# Shaping a minibinder against a DUF5069 domain-containing protein

The binder covered a patch of helices and loops on this DUF5069 domain-containing protein, where charged side chains lay among aromatic rings, prolines and glycines. It was an 81-residue minibinder that met the target with its strands and loops.

Target sequence: MDRYIPLISTRSKGPMGLAHLPRLWLKMRLASKGKLEEGYRAGEGGFDGALLEALGIETAAAVAFVAELQPTYLAFEAWVSENAKPDGLTAEAIEAFNERILSFPKPEPWRSEMLDELGLPKSDKEWLGTDMNDLEDWQGFHLALLDEE

Starting binder: SAVISLDVDGLDVELAAWENDDGEEANAVVREDGKSSDNDYFITAEKDDDGEYAVSELGGFDDEELADAAIEALFDWLDQR

The two are predicted to dock like this:
Amino acid sequence: MDRYIPLISTRSKGPMGLAHLPRLWLKMRLASKGKLEEGYRAGEGGFDGALLEALGIETAAAVAFVAELQPTYLAFEAWVSENAKPDGLTAEAIEAFNERILSFPKPEPWRSEMLDELGLPKSDKEWLGTDMNDLEDWQGFHLALLDEE
Amino acid sequence: SAVISLDVDGLDVELAAWENDDGEEANAVVREDGKSSDNDYFITAEKDDDGEYAVSELGGFDDEELADAAIEALFDWLDQR
């Protein structure tokens, strides 16, 4: 069975303007078909869990919706707008979540280890955690392609 | 900063702990081996009115035993740093 690296960045936003929501949708859609690459979770942990908690949406409810309805991203976004807690989608709430997730650090020593593995310098440039996560996905995708015959 | 290994009911995880430069915030990120980094759990602790750290945010935890063990590991590190 083919499995896929979810190649939508944590930084990505749909029309709602909420970062990570497109990536969460992609991971859940892939998971619902058994096509999410090993090592990725959909709806649990990290930014997935934090996003759903900020929205006041239970992980099981989101997973069930995606598995049963097989929604497009825009249908999923509409469902989120209808099911989020009253204060979860104010402009202030969206801005606060986006700022937290887009400024989230990659901690040492894992940051340095990843830069070394990628052959990148430990420079004065501040690498955002989301940039590091993107590079992790791109490397995983590259390696998956190398394994194909 | 420090990396601390934990075993919580057979789940092996690593915790990276650090304090920000102004000493007003402490953080941990908890990584399950073999998982994508955007699924890492996180803890933020901030100093209260008495200057002692208290948890202000738990990100992504869905297992109370894991969360409790991670919080304990962060605060043990803070005591010894």

All structures and binding outcomes here were computed rather than measured, so experiments might disagree. A script chose the swaps, and each trial was built on the best design so far, called the template. Residue numbers refer to the binder unless marked as the target's.

## 1. S36R, L58F, D62E

Loop residue S36 made a backbone hydrogen bond to target G39 and rested against target Y40. Strand residue L58 grazed target E53, and loop residue D62 sat near the like-charged target E44.

With these swaps, predicted binding stayed put, and the template was kept. R36 retained the backbone bond, hydrogen-bonded to target Y40 and reached target E136, while N39 lost its backbone bond to target G46. Gains and losses may have cancelled.

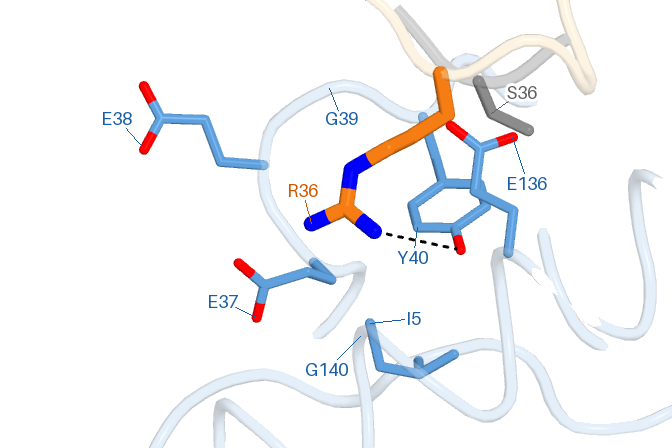
S36R near target G39, Y40 and E136, with the old side chain gray, the new one orange and target residues blue. Only one of the repeated predictions is pictured each time, with dashes for its possible hydrogen bonds; the text follows the consensus of the predictions, so the two can differ.

## 2. E14D, N39L, G60A

Strand residue E14 lay against target W110. In the loops, N39 hydrogen-bonded to target R41 and G46, and G60 to target G45.

The modelled interaction weakened sharply. D14 still touched target W110, but L39 and A60 lost those hydrogen bonds, and K35 and S36 let go of target G39. The loop around position 39 had probably shifted, though no single swap could be blamed.

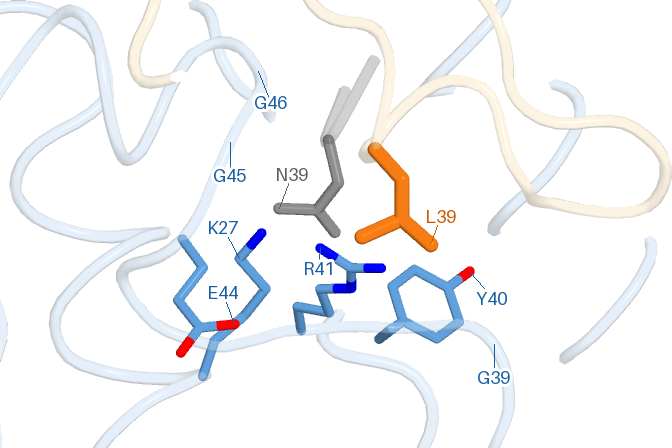
N39L beside target K27, R41 and G46.

## 3. L15H, Y41A, F42S

All were strand positions. L15 brushed target W110, Y41 hydrogen-bonded to target R41 and covered target G45, and F42 nestled among target F47, A50, R100 and F104.

The computed consequence was a large loss of binding. A41 only skimmed target G46, S42 retained just target F104, and H15 made no lasting contact. Removing neighbouring rings likely left a hydrophobic patch poorly filled.

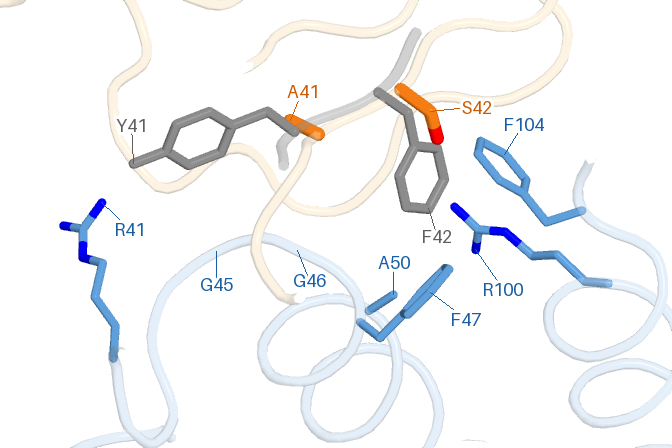
F42S and Y41A facing target R41, F47 and F104.

## 4. L15F, R31I, K35E

L15 lay at the fringe of target W110, strand residue R31 leaned on that ring, and loop residue K35 touched target G39.

The prediction was much looser binding. No reliable docked arrangement emerged, leaving no new contacts to read. Arginine can lay its flat, charged tip against tryptophan in a way isoleucine cannot, which was one possible cause.

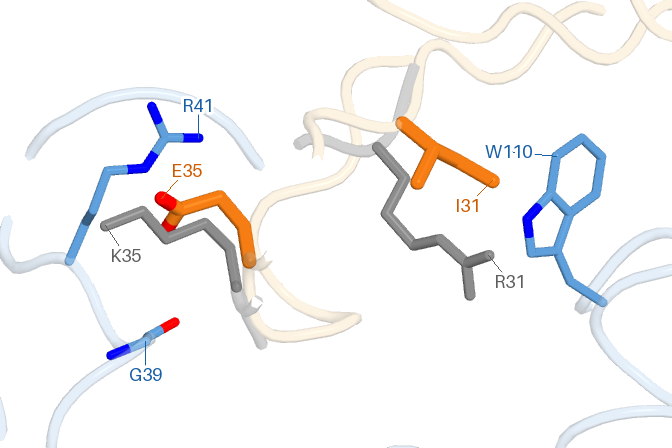
K35E and R31I with target G39, R41 and W110.

## 5. L15Y, R31F, S36R

L15 and R31 again bordered target W110, and S36 held target G39 and Y40.

Binding dropped steeply, according to the model. F31 still met target W110, but V29 lost it, and R36 hydrogen-bonded to the backbone of target E38 instead of G39. Since S36R had been tolerated in trial 1, suspicion fell mainly on the new aromatics.

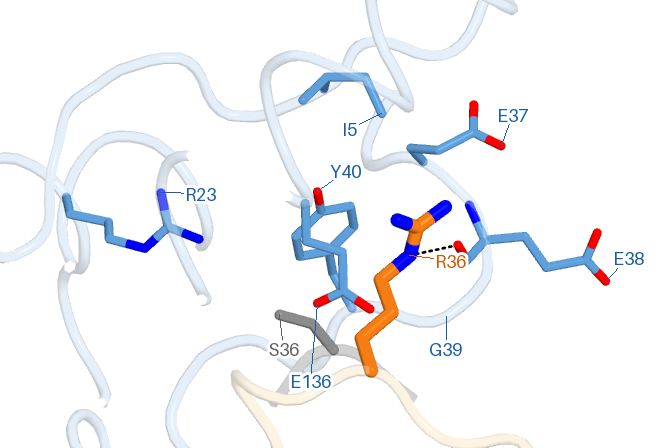
S36R among target E38, G39, Y40 and E136.

## 6. K35Y, E57Y, G60L

K35 touched target G39, strand residue E57 formed a salt bridge with target R100, and G60 bonded backbone to backbone with target G45.

This variant matched the template's predicted strength and did not replace it. Y35 added contact with target R41, and L60 lay against target G49. Y57 hydrogen-bonded to the backbone of target A50 and touched target E53 and R100. Broader packing apparently offset the lost polar links.

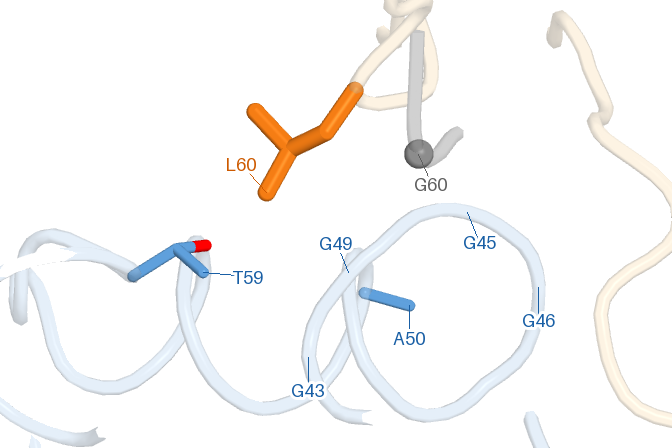
G60L next to target G45, G46 and G49.

## 7. V3A, E14Y, R31K

Strand residue V3 sat against target P109, while E14 and R31 both contacted target W110.

Expected binding went down a long way, and the model could not place the binder with confidence. Lysine preserved the charge at 31, so either charge alone was insufficient or the other swaps disturbed this proline and tryptophan patch.

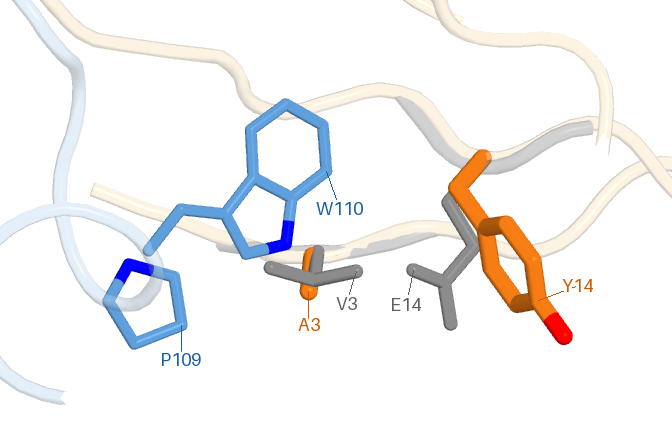
V3A and E14Y by target P109 and W110, overlaid on the template's pose.

## 8. R31L, E57K, G60A

R31 rested on target W110, E57 paired with target R100, and G60 bonded to target G45.

Predicted contact with the target weakened greatly, with no dependable binding geometry. Lysine at 57 could have repelled target R100, and R31 was gone again. Simple crowding at 60 seemed unlikely, since the larger leucine had been accommodated.

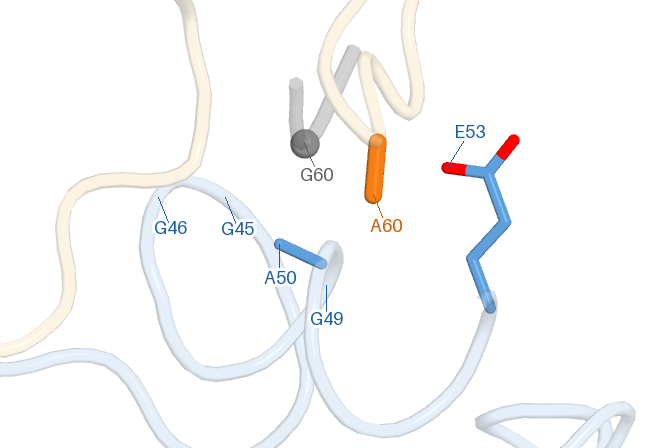
G60A near target G45, G46 and G49, superimposed on the template's pose.

## 9. V3K, W18K, D38E

V3 touched target P109, and strand residue W18 covered target P105 and P107. Loop residue D38 formed salt bridges with target R23 and K27 and a backbone bond with target F47.

The computed result was a large loss, and the complex was too uncertain to interpret. Lysines were plausibly poor partners for the prolines, and glutamate may have been too long for the aspartate's niche.

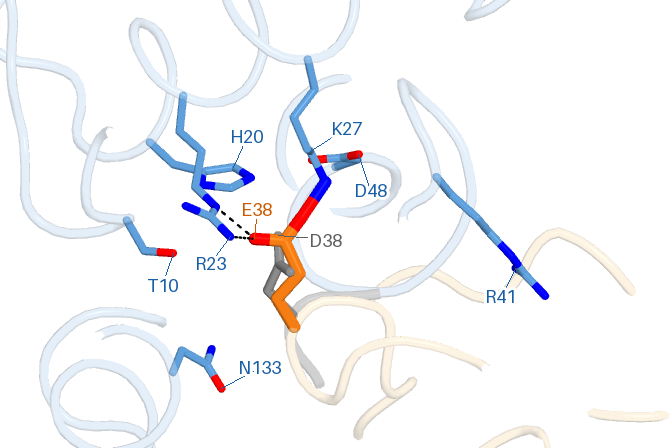
D38E surrounded by target R23, K27, D48 and N133.

## 10. S1T, E32G, D62E

Terminal S1 grazed target E108, strand residue E32 made a salt bridge with target R41, and D62 neighboured target E44.

The model gave looser binding. T1 and G32 had no persistent contacts, and S36 and N39 lost backbone bonds, although E62 now paired with target R41. As D62E had been tolerated earlier, E32G was the likeliest cause, removing a charge pair and perhaps loosening the strand.

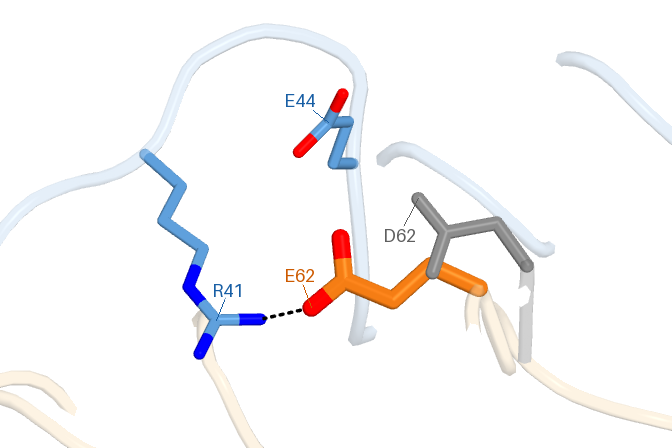
D62E alongside target R41 and E44.

## 11. L15F, D38Y, D62S

L15 skimmed target W110, D38 engaged target R23, K27 and F47, and D62 lay near target E44.

Binding fell heavily in the prediction. S62 gained a hydrogen bond to target E44, but Y38 only lay against target E136, and K35 and S36 lost their hold. A bulky, neutral ring probably could not replace an acid between basic residues, though L15F may also have contributed.

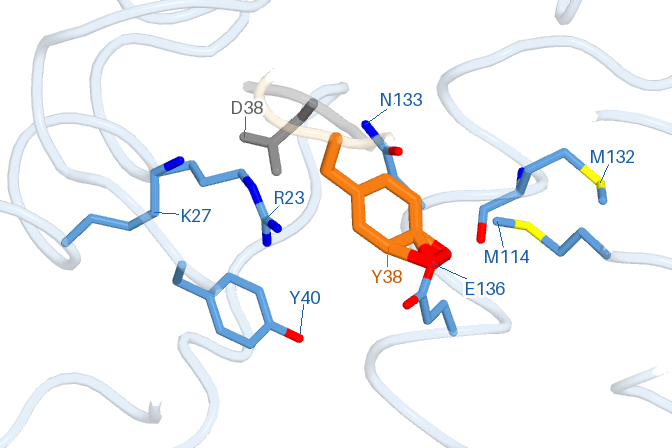
D38Y with target R23, K27 and E136.

## 12. L15F, R31F, N39S

L15 and R31 flanked target W110, and N39 hydrogen-bonded to target R41 and G46.

This variant lost much of the template's modelled strength, and its position on the target was unresolved. As in trials 4 and 5, positions 15 and 31 had changed together, so the serine's effect could not be separated.

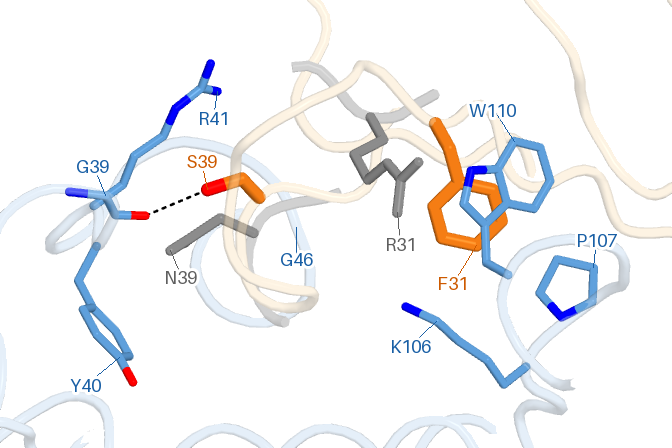
N39S and R31F near target R41, G46 and W110.

## 13. D22N, S36D, N39D

Loop residue D22 had no regular partner on the target. S36 contacted target G39 and Y40, and N39 contacted target R41 and G46.

Predicted binding went down. D36 and D39 gained salt bridges to target R23 and K27, respectively, but D36 also approached target E136 and D137, and D39 target D48. Repulsion in an already acidic loop likely outweighed the new pairs.

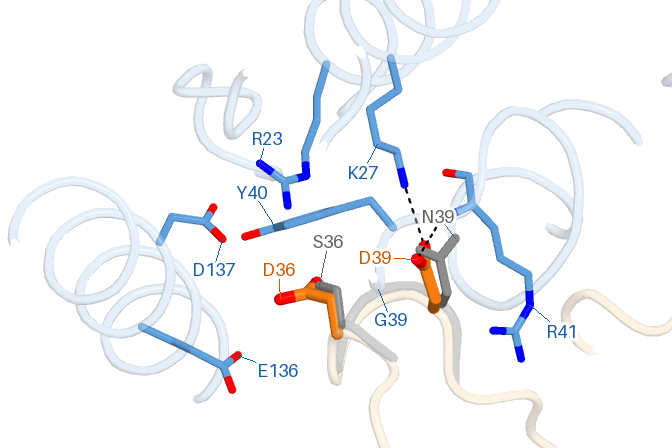
N39D and S36D amid target R23, K27, E136 and D137.

## 14. E14Y, D40N, E57D

E14 lay on target W110, loop residue D40 made a backbone bond to target G46, and E57 paired with target R100.

The computed interaction weakened drastically, and no trustworthy complex formed. E14Y had also featured in the loss in trial 7, but without contacts the cause remained open.

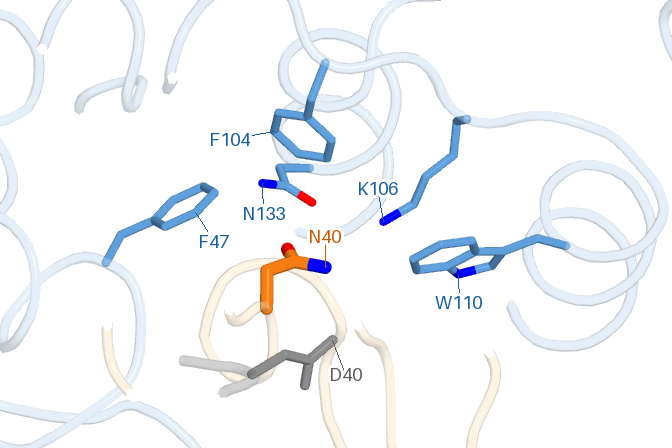
D40N near target F47, F104 and K106.

## 15. N27Y, N39A, E57W

Strand residue N27 made no sustained target contact. N39 bonded to target R41 and G46, and E57 held its salt bridge to target R100.

The consequence was a predicted gain, and this variant became the template. Y27 and the unchanged T44 both met target F104, and W57 lay against target R100. A39 retained a backbone bond to target R41. Added aromatic packing probably outweighed the lost salt bridge and the lost bonds to target G46, though no swap was tested alone.

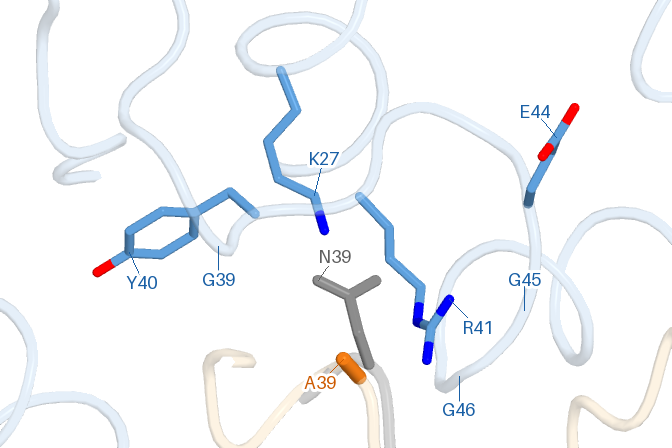
N39A beside target Y40, R41 and G46.

## 16. K35S, F42Y, W57E

In the new template, K35 touched target G39, F42 met target F47 and F104, and W57 covered target R100.

Modelled binding became far looser. E57 restored the salt bridge and Y42 kept its aromatic partners, but Y27 lost target F104, D38 lost target F47, and S35 hardly reached target G39. The added hydroxyl or the missing tryptophan may have unsettled the aromatic cluster.

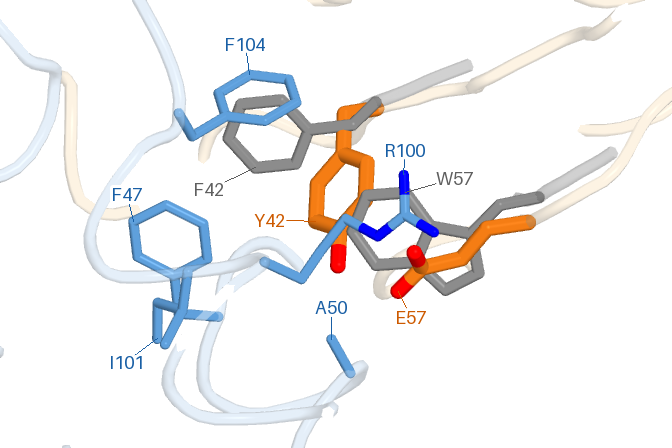
F42Y and W57E facing target F47, R100 and F104.

## 17. L15K, E32K, S37E

L15 brushed target W110, E32 paired with target R41, and loop residue S37 hydrogen-bonded to target E136 through both side chain and backbone.

Binding plunged, by the model's estimate, and no credible docking remained. E32K and S37E each threatened to put like charges together, at target R41 and E136 respectively, which could explain the result.

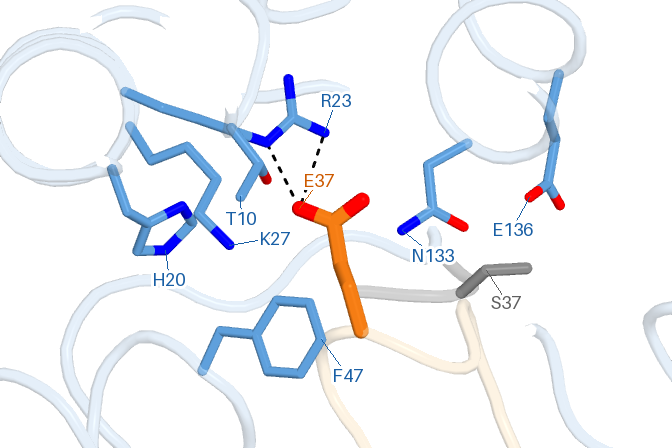
S37E near target R23, N133 and E136.

## 18. V13R, A45L, S56D

These strand residues all lacked consistent contact with the target.

The variant gained predicted strength over the template and replaced it. D56 formed a salt bridge with target R100, and target K106 engaged S37 and D40. L45 stayed out of contact, while R13 sat near the like-charged target R41. The likeliest benefit was restoring an acidic partner for target R100 while keeping W57, though the other swaps may have helped indirectly.

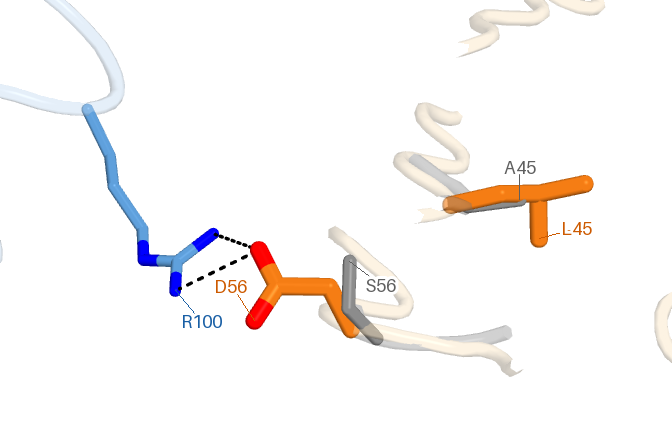
S56D and A45L with target R100.

## What the predictions favor

The best design came from trial 18 and carried V13R, N27Y, N39A, A45L, S56D and E57W. Its interface was modelled with confidence, and its predicted binding was far better than the starting binder's.

Final binder: SAVISLDVDGLDRELAAWENDDGEEAYAVVREDGKSSDADYFITLEKDDDGEYAVDWLGGFDDEELADAAIEALFDWLDQR

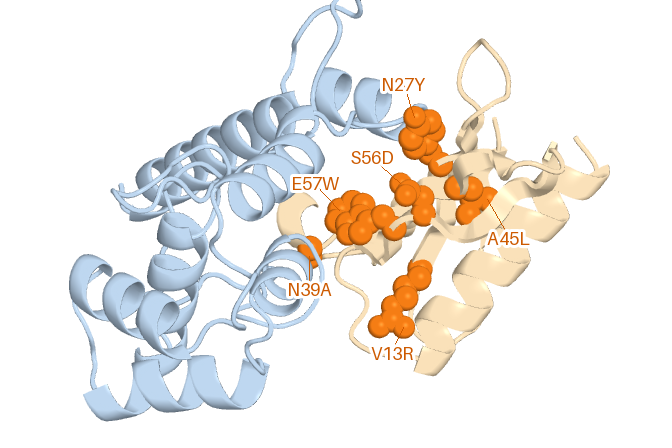
The whole final complex, with the target pale blue, the binder pale orange and side chains differing from the start as orange spheres.

Because swaps came in groups, the preferences at individual positions were inferences. The predictions favored aromatic cover for target F47, R100 and F104, supplied by Y27, F42 and W57, with an acid at 56 to pair with target R100. Target P105, P107, P109 and W110 suited the nonpolar surfaces of V3, A16, W18 and V29, flanked by E14 and R31.

On the polar side, the predictions favored D38 between target R23 and K27, S37 at target E136, D40 at target K106, and E32 and Y41 at target R41. A small alanine sufficed at 39.

They argued against further acids near target D48, E136 and D137, lysine facing target prolines or arginines, and stripping the rings from 41 and 42. Every variant that replaced E14, L15, R31, D38 or F42 had much weaker predicted binding. Direct contacts did not explain this for L15, which may instead have supported the binder's own fold.